A nanobody against the strand face of a streptococcal DUF3284 protein

The site on this DUF3284 domain-containing protein from Streptococcus poses a problem of mixed chemistry. It is built mostly from β-strands, on which leucines, valines and an isoleucine sit among serines, glutamates and an arginine. A binder has to cover the nonpolar side chains without stranding the polar and charged groups beside them. All the structures and binding effects described here are predicted by computation, and none has been measured.

The target sequence: MEVIVSKTTHLSPETLFAVLKKSLKEDYIANTQQNLADSDVKEGLTFVKNYGKNHQNSVRVLVSSFVENHRYEALFSSNRGSQVILYELTSLGDGKTMLRLKQETIPASFVQNLNDYLMSFLFKKSLKRQLSAQLTALINAAS

The starting binder, a 112-residue nanobody: EVQLVESGGGLVQAGGSLRLSCVASGINLSRNVLAWYRQPPGNERDWVATILGPRALYADSVKGRFTVSRDNAKNTLYLQMNSLEPEDTATYYCWDFNNEIWGQGTLVTVSS

The two are predicted to dock like this:
């Protein structure tokens, strides 16, 4: 299942991307207890997030694309399923930036039935609202 | 005994192609998140490609040249490598994210 949202802003790609990069670095440090040099923030960066009761829940993060000021893509993989998150920043040429967020959800097992289709439709609407709010929060943090 | 065994490495001239295989035993790969990594001589292990369900992700350096795939009936992960360059010289490893297990590696040498 795939959901895409976008927003236009007067903030530069550099300003917006700095927030994404900072967020990734903070997440890495919080979960590994190790500092992360700017030169190591690149595709192939990977780490494990452990959370929940007795560290039972884990998510592996893999940065699958990191193009400064343009694109950040990461895989979040767990035993309950996986997500691919893509941020894209495009200069529109009129002092505006297009900020695009795509979330791709891959379930741990694939089941095709009527209930899955109905729940997918409702979940997609809710997720679209959530991702739009995330873009607003990103713009606000960058402001 | 859980094991991943890579094969298909060898010496190839620049511009050539190779297909690597990673055969699993003791585990079923069909639903797992699987990856190829490579370690150039004297360097760190680098991510190459990941496959999850119908989705494949590639490092920028290999996009358009490498294709990751799997054959669930053979419990095998593949890496098709085309338009090989000397910079692709490395030991290639398969990795299973779900079981956190590495294979032993297969050496690929690309001569100019």
């Amino acid at each position: 299942m795939e959901v895409i949202v976008s927003k236009t802003t007067h903030l530069s790609p550099e300003t917006l991307f700095a927030v994404l990069k900072k967020s990734l670095k903070e997440d890495y440090i919080a979960n590994t207890q190790q500092n992360l040099a700017d030169s190591d923030v690149k595709e192939g960066l990977t780490f494990v997030k452990n959370y929940g009761k007795n560290h039972q829940n884990s998510v592996r993060v893999l940065v699958s694309s990191f193009v400064e000021n343009h694109r950040y893509e990461a895989l979040f993989s767990s035993n309950r399923g996986s997500q691919v998150i893509l941020y894209e920043l495009t200069s529109l040429g009129d002092g505006k930036t297009m900020l695009r967020l795509k979330q791709e959800t891959i379930p741990a097992s694939f089941v095709q039935n009527l209930n899955d289709y109905l729940m997918s439709f409702l979940f997609k609407k809710s997720l679209k609202r959530q991702l739009s709010a995330q873009l607003t929060a990103l713009i606000n943090a960058a402001s | 005994e859980v094991q991943l065994v890579e094969s298909g490495g060898g010496l190839v001239q620049a511009g050539g192609s190779l297909r690597l295989s990673c055969v699993a035993s003791g585990i079923n790969l069909s639903r797992n998140v699987l990856a190829w990594y490579r370690q150039p001589p004297g360097n760190e292990r680098d991510w190459v490609a990941t496959i999850l369900g119908p989705r494949a992700l590639y490092a920028d350096s290999v996009k358009g040249r490498f294709t990751v795939s799997r054959d669930n009936a053979k419990n095998t992960l593949y890496l098709q490598m085309n338009s090989l360059e000397p910079e692709d010289t490395a030991t290639y490893y398969c990795w299973d994210f779900n079981n956190e297990i590495w294979g032993q590696g297969t050496l690929v040498t690309v001569s100019s």

Residues are numbered sequentially along each chain, not by an antibody convention. In the starting model, the binder's CDR2 lies against target Leu62, Leu75, Val84 and Ile106 and reaches Glu73 and Glu104. CDR3 meets target Arg60, while framework Trp47 rests on target Gly44, Leu62 and Ser64. Each mutant is made from the baseline, meaning the best design so far, and compared with it.

1. R55W replaces a CDR2 arginine that forms salt bridges with target Glu73 and Glu104 and packs against Ile106, though it also lies near the like charge of target Lys102. If this replacement is introduced, the predicted verdict for binding is severe impairment. The mutant has no reliable docked structure, so its contacts cannot be read. Tryptophan offers nonpolar surface but no charge, and the likely cost is leaving the glutamates without their partner.

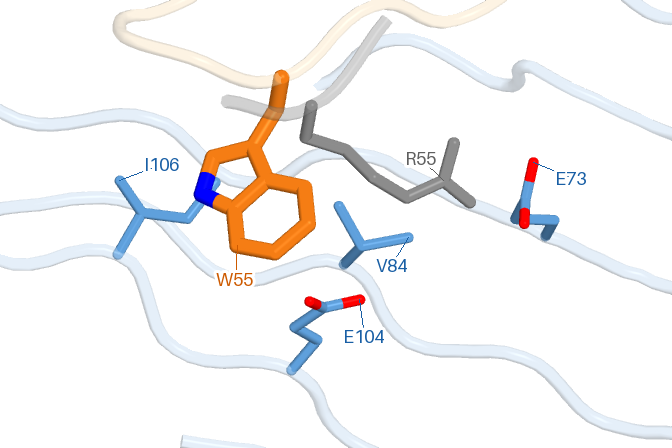
R55W beside target Glu73, Val84, Glu104 and Ile106, with the old side chain in gray, the new one in orange and target residues in blue. Each close-up shows one of several predicted models, with close polar atoms joined by dashes; the text counts only contacts that most of the models share.

2. L57W changes the CDR2 leucine that rests on target Ser64, Leu75 and Val84. Set against the baseline, this mutant is predicted to be a far weaker binder. Its position on the target is uncertain. Both side chains are hydrophobic, so shape is the more probable problem: a rigid indole may not fit where leucine does.

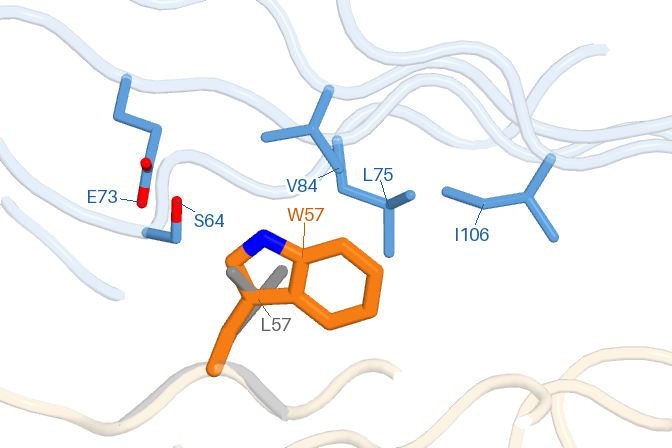
L57W, laid onto the earlier design's pose, with target Ser64, Glu73, Leu75, Val84 and Ile106.

3. L52W alters another CDR2 leucine, which packs between target Leu75 and Ile106. Grafting it onto the baseline greatly loosens the modelled grip on the target. No trustworthy complex emerges. Those aliphatic target residues should welcome a nonpolar partner, but they presumably leave too little room for one this large.

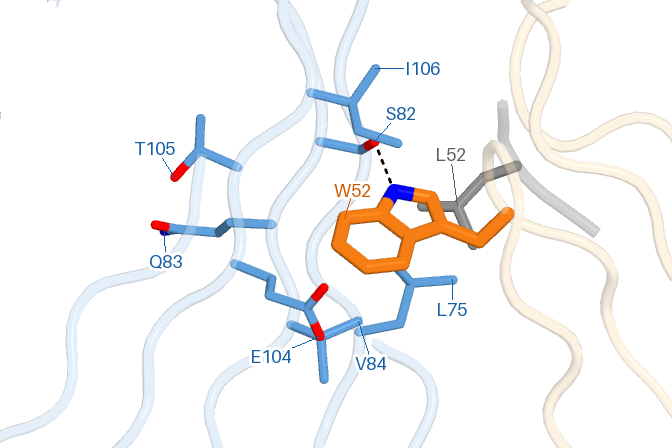
L52W and its target surroundings, including Leu75, Val84 and Ile106.

4. T50Y replaces the small CDR2 threonine that lies on target Leu62. Compared with the baseline, it produces much looser predicted binding. The model cannot place this mutant with confidence. Since threonine already reaches the target, a long aromatic side chain may hold the surfaces apart.

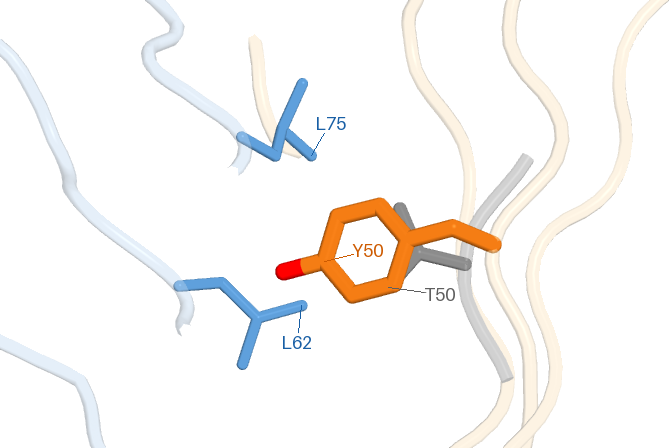
T50Y next to target Leu62 and Leu75.

5. R31Y/F97E changes CDR1 Arg31, which only grazes target Ala108 and Phe110, and CDR3 Phe97, which packs on target Arg60 and Leu62. Applied together, these replacements yield a far looser binder in the prediction. There is no dependable pose to inspect. A glutamate might in principle pair with target Arg60, but it would also put charge against Leu62 and remove a nonpolar contact. That is a plausible cost, although the effect of R31Y cannot be separated from it.

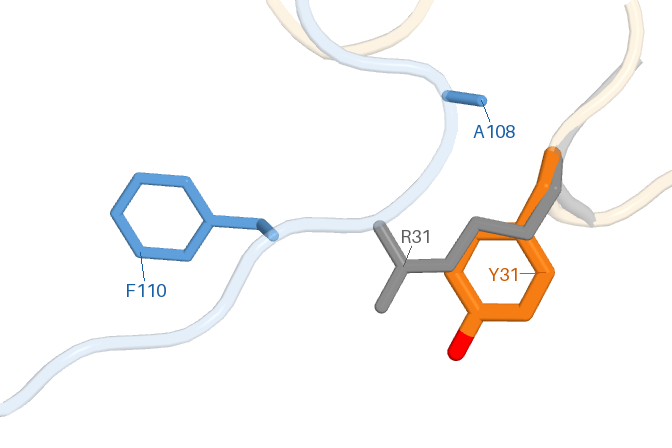
R31Y, laid onto the earlier design's pose, near target Ala108 and Phe110.

6. V33Y/F97W enlarges both CDR1 Val33, in glancing contact with target Leu75, Ser77 and Ser82, and the binder's Phe97, on target Arg60 and Leu62. Assessed against the target, the mutant shows a loss in predicted affinity. The new Tyr33 packs on target Leu75 and Ser77, while Trp97 keeps target Arg60 but trades Leu62 for Thr46. Giving up the leucine may outweigh the added packing, though either replacement could be responsible.

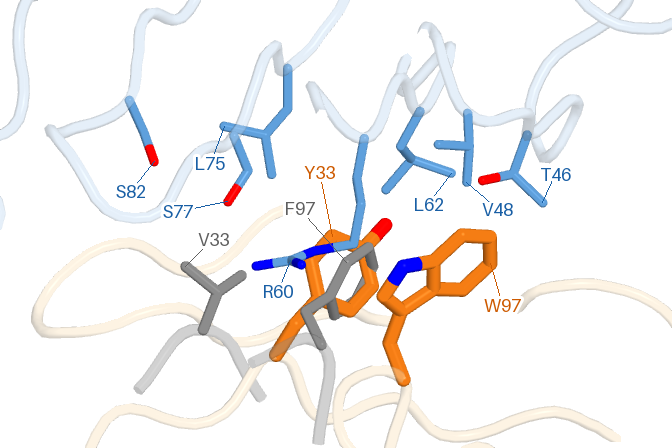
V33Y/F97W with target Thr46, Arg60, Leu62, Leu75 and Ser77.

7. A59G removes the methyl group from a CDR2 alanine that just brushes target Glu43. With this replacement, the computed verdict is essentially no change in binding. Glycine makes the same marginal contact, suggesting that the methyl contributes little. The starting design remains the baseline.

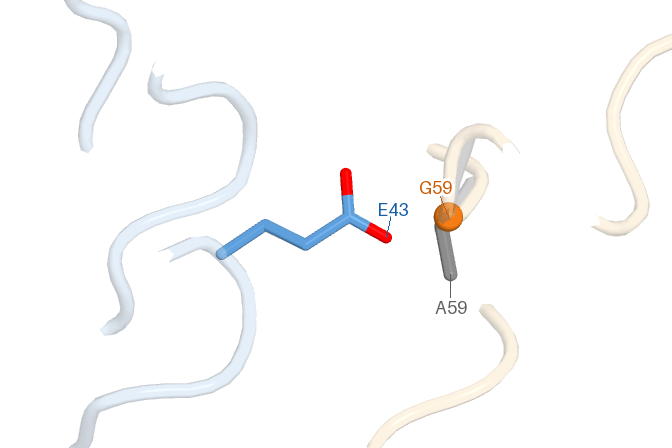
A59G near target Glu43.

8. L57I substitutes an isomer for the binder leucine on target Ser64, Leu75 and Val84. Set against the baseline, the mutant is expected to bind far more weakly. It has no well-defined placement on the target. Isoleucine keeps the volume and hydrophobicity but branches closer to the backbone. Taken with L57W, this suggests that the position depends on the particular shape of leucine.

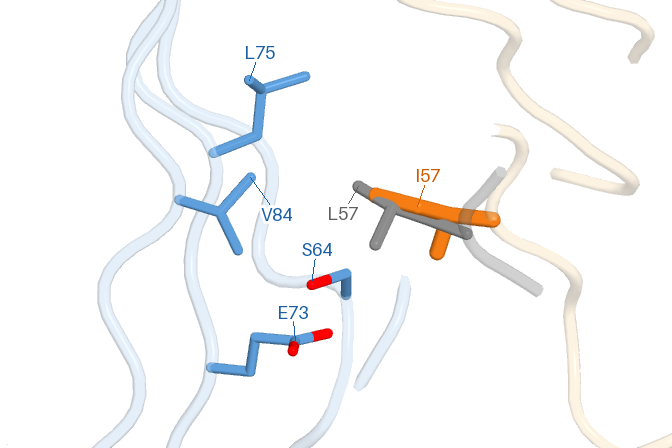
L57I among target Ser64, Glu73, Leu75 and Val84.

9. L29V shortens a CDR1 leucine that has no persistent contact with the target. Grafted onto the baseline, it improves the predicted grip. Valine makes no stable contact either, so the interface does not explain the gain, and an effect on the loop's conformation is only a guess. L29V is carried forward in the new baseline.

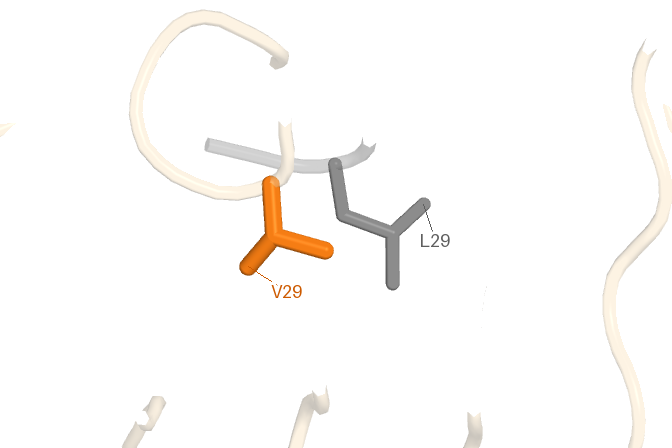
L29V, with no target residue close enough to be drawn.

10. V33N puts an amide in place of the CDR1 valine that lightly touches target Leu75, Ser77 and Ser82. Compared with the baseline, it produces much looser binding in the model. Yet Asn33 forms hydrogen bonds with target Ser77 and Ser82. These may fail to repay the cost of stripping water from an amide near target Leu75. Both tyrosine and asparagine add interactions here without a predicted benefit, so the compact valine may simply fit better.

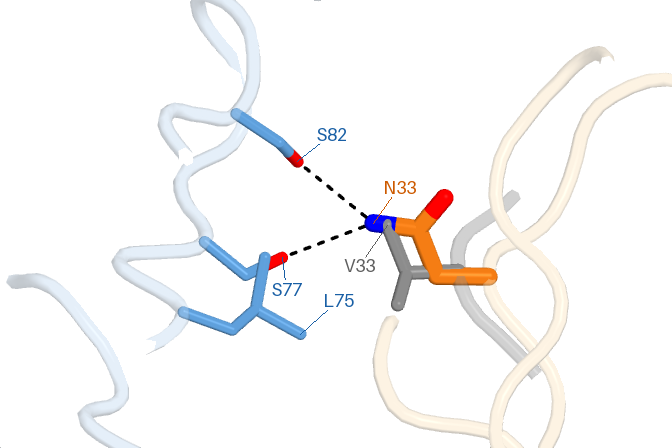
V33N facing target Leu75, Ser77 and Ser82.

11. F97M/N98L changes adjacent CDR3 residues: Phe97, which in this baseline packs on target Arg60, Leu62 and Leu75, and Asn98, which skims target Asn79. Applied to the binder, the pair yields tighter predicted binding. Met97 retains that packing and adds a backbone hydrogen bond to target Arg60. Leu98 settles against target Ser77 and Ser78, and the binder's Trp95 now packs on Arg60 too. A flexible methionine and an added nonpolar side chain probably let the loop seat more closely, but the credit cannot be divided between them. Both join L29V in the baseline.

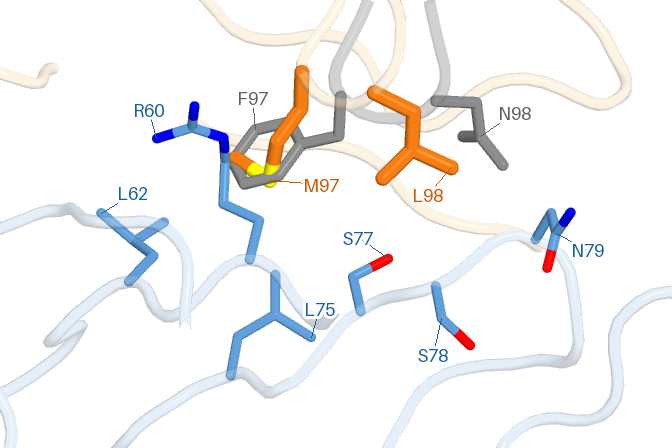
F97M/N98L with target Arg60, Leu62, Leu75, Ser77, Ser78 and Asn79.

12. L98Y replaces the newly installed CDR3 leucine on target Ser77 and Ser78. Against the target, this mutant shows a large loss in computed affinity. Tyr98 hydrogen-bonds to the backbone of target Ser78 and packs on Ser78 and Asn79, but leaves Ser77. Meanwhile the binder's Met97 loses its packing on target Leu62 and Leu75. The ring seems to shift the loop, gaining a polar contact at the expense of its neighbor's hydrophobic ones.

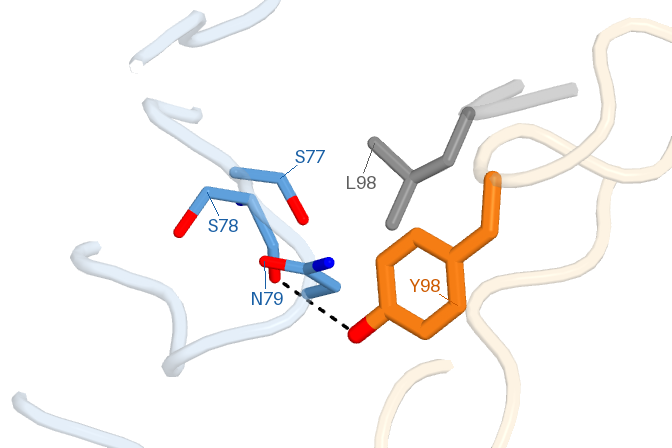
L98Y beside target Ser77, Ser78 and Asn79.

13. M97W exchanges the CDR3 methionine, which packs on target Arg60, Leu62 and Leu75 and makes the backbone hydrogen bond to Arg60. Once it is introduced, the predicted verdict is severe impairment. Trp97 keeps the hydrogen bond and the packing on target Arg60 and Leu62, but touches Val61 instead of Leu75. Binder Lys63 also comes near target Arg71, a like charge. With tryptophan now tested alone, the likely reading is that it is too bulky to seat as methionine does, which may also have hurt V33Y/F97W.

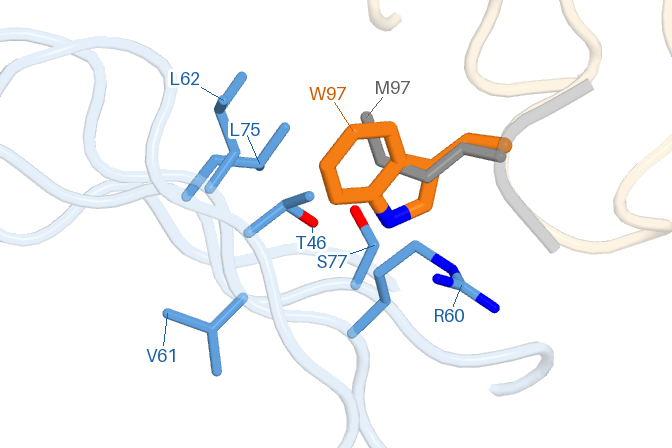
M97W with target Arg60, Val61, Leu62 and Leu75.

14. T50A/R55K alters two CDR2 residues. In this baseline, Thr50 only grazes target Leu62 and Leu75, while Arg55 forms a salt bridge with target Glu104 and packs on Ile106. Set against the baseline, the mutant is a weaker predicted binder. Ala50 still brushes target Leu62, and Lys55 keeps the salt bridge and packs on target Val84, Glu104 and Ile106, but sits near Lys102. In the binder's framework, Tyr37 gains a hydrogen bond to the backbone of target Gly44 and Trp47 packs on Glu43, while Lys63 approaches target Arg71. In CDR3, Trp95 comes off target Arg60 and Leu98 off Ser77. The binder appears to shift at CDR3's expense, and either replacement could be the cause.

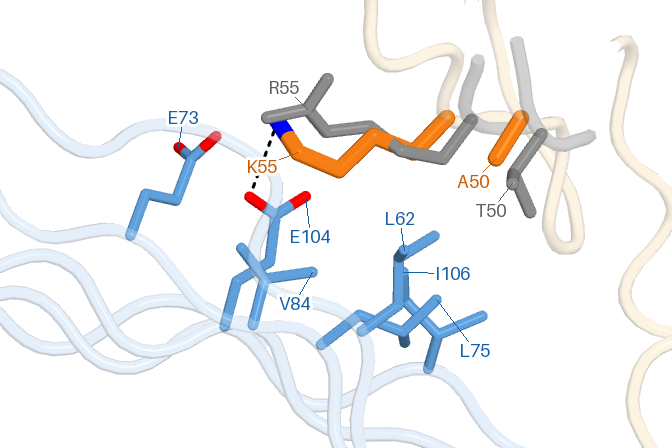
T50A/R55K with target Leu62, Glu73, Leu75, Val84, Glu104 and Ile106.

15. L98S puts a small polar residue in place of the CDR3 leucine on target Ser77 and Ser78. Grafting it onto the baseline sharply loosens the computed grip. Ser98 makes only slight contact with target Asn79, and binder Lys63 again nears target Arg71. Serine is probably too short to cover the surface. Alongside L98Y, this argues for a medium-sized nonpolar side chain, even though its partners are serines.

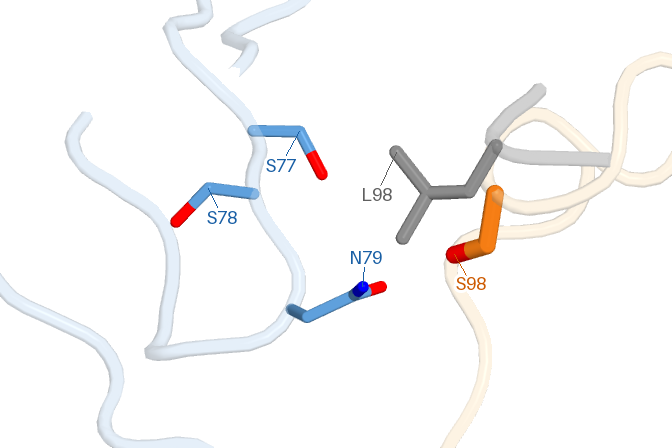
L98S near target Ser77, Ser78 and Asn79.

16. L52V trims the CDR2 leucine between target Leu75 and Ile106. Compared with the baseline, it produces tighter predicted binding. Val52 keeps both partners, although the binder's Met97 no longer packs on target Leu75. The contacts alone do not explain the gain, but together with L52W it suggests a tight space that suits a compact side chain. L52V is kept.

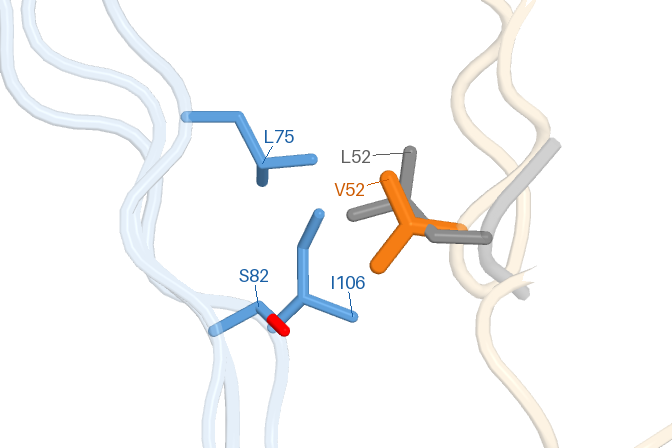
L52V with target Leu75, Ser82 and Ile106.

The best design overall is L29V/L52V/F97M/N98L. It is predicted to bind far better than the starting nanobody, and its interface is modelled with confidence.

Its sequence: EVQLVESGGGLVQAGGSLRLSCVASGINVSRNVLAWYRQPPGNERDWVATIVGPRALYADSVKGRFTVSRDNAKNTLYLQMNSLEPEDTATYYCWDMLNEIWGQGTLVTVSS

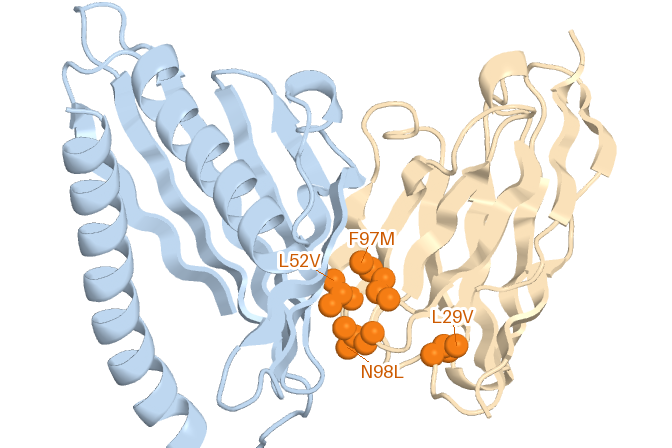
The final complex, with the target in pale blue, the binder in pale orange and the side chains that differ from the start as orange spheres.

For this target, the predictions favor closely fitted aliphatic side chains flanked by complementary charges. In CDR2, that means a compact valine at 52 against target Leu75 and Ile106, leucine specifically at 57 on target Ser64 and Leu75, and arginine at 55 for target Glu73 and Glu104. In CDR3, they favor a flexible methionine at 97 on target Arg60 and Leu62, paired with leucine at 98 over target Ser77 and Ser78. The binder's Trp95 and Glu100 also engage Arg60, by packing and a salt bridge respectively, while framework Trp47 covers target Glu43, Gly44, Leu62 and Ser64, though these binder positions are untested. Valine is preferred at binder positions 29 and 33, for reasons the contacts do not settle.

The predictions disfavor tryptophan at binder positions 52, 55, 57 and 97, tyrosine at 50 and 98, isoleucine at 57 and serine at 98. They also warn against judging a replacement by its new hydrogen bonds, since Asn33 and Tyr98 both make them and both bring a large predicted loss in binding.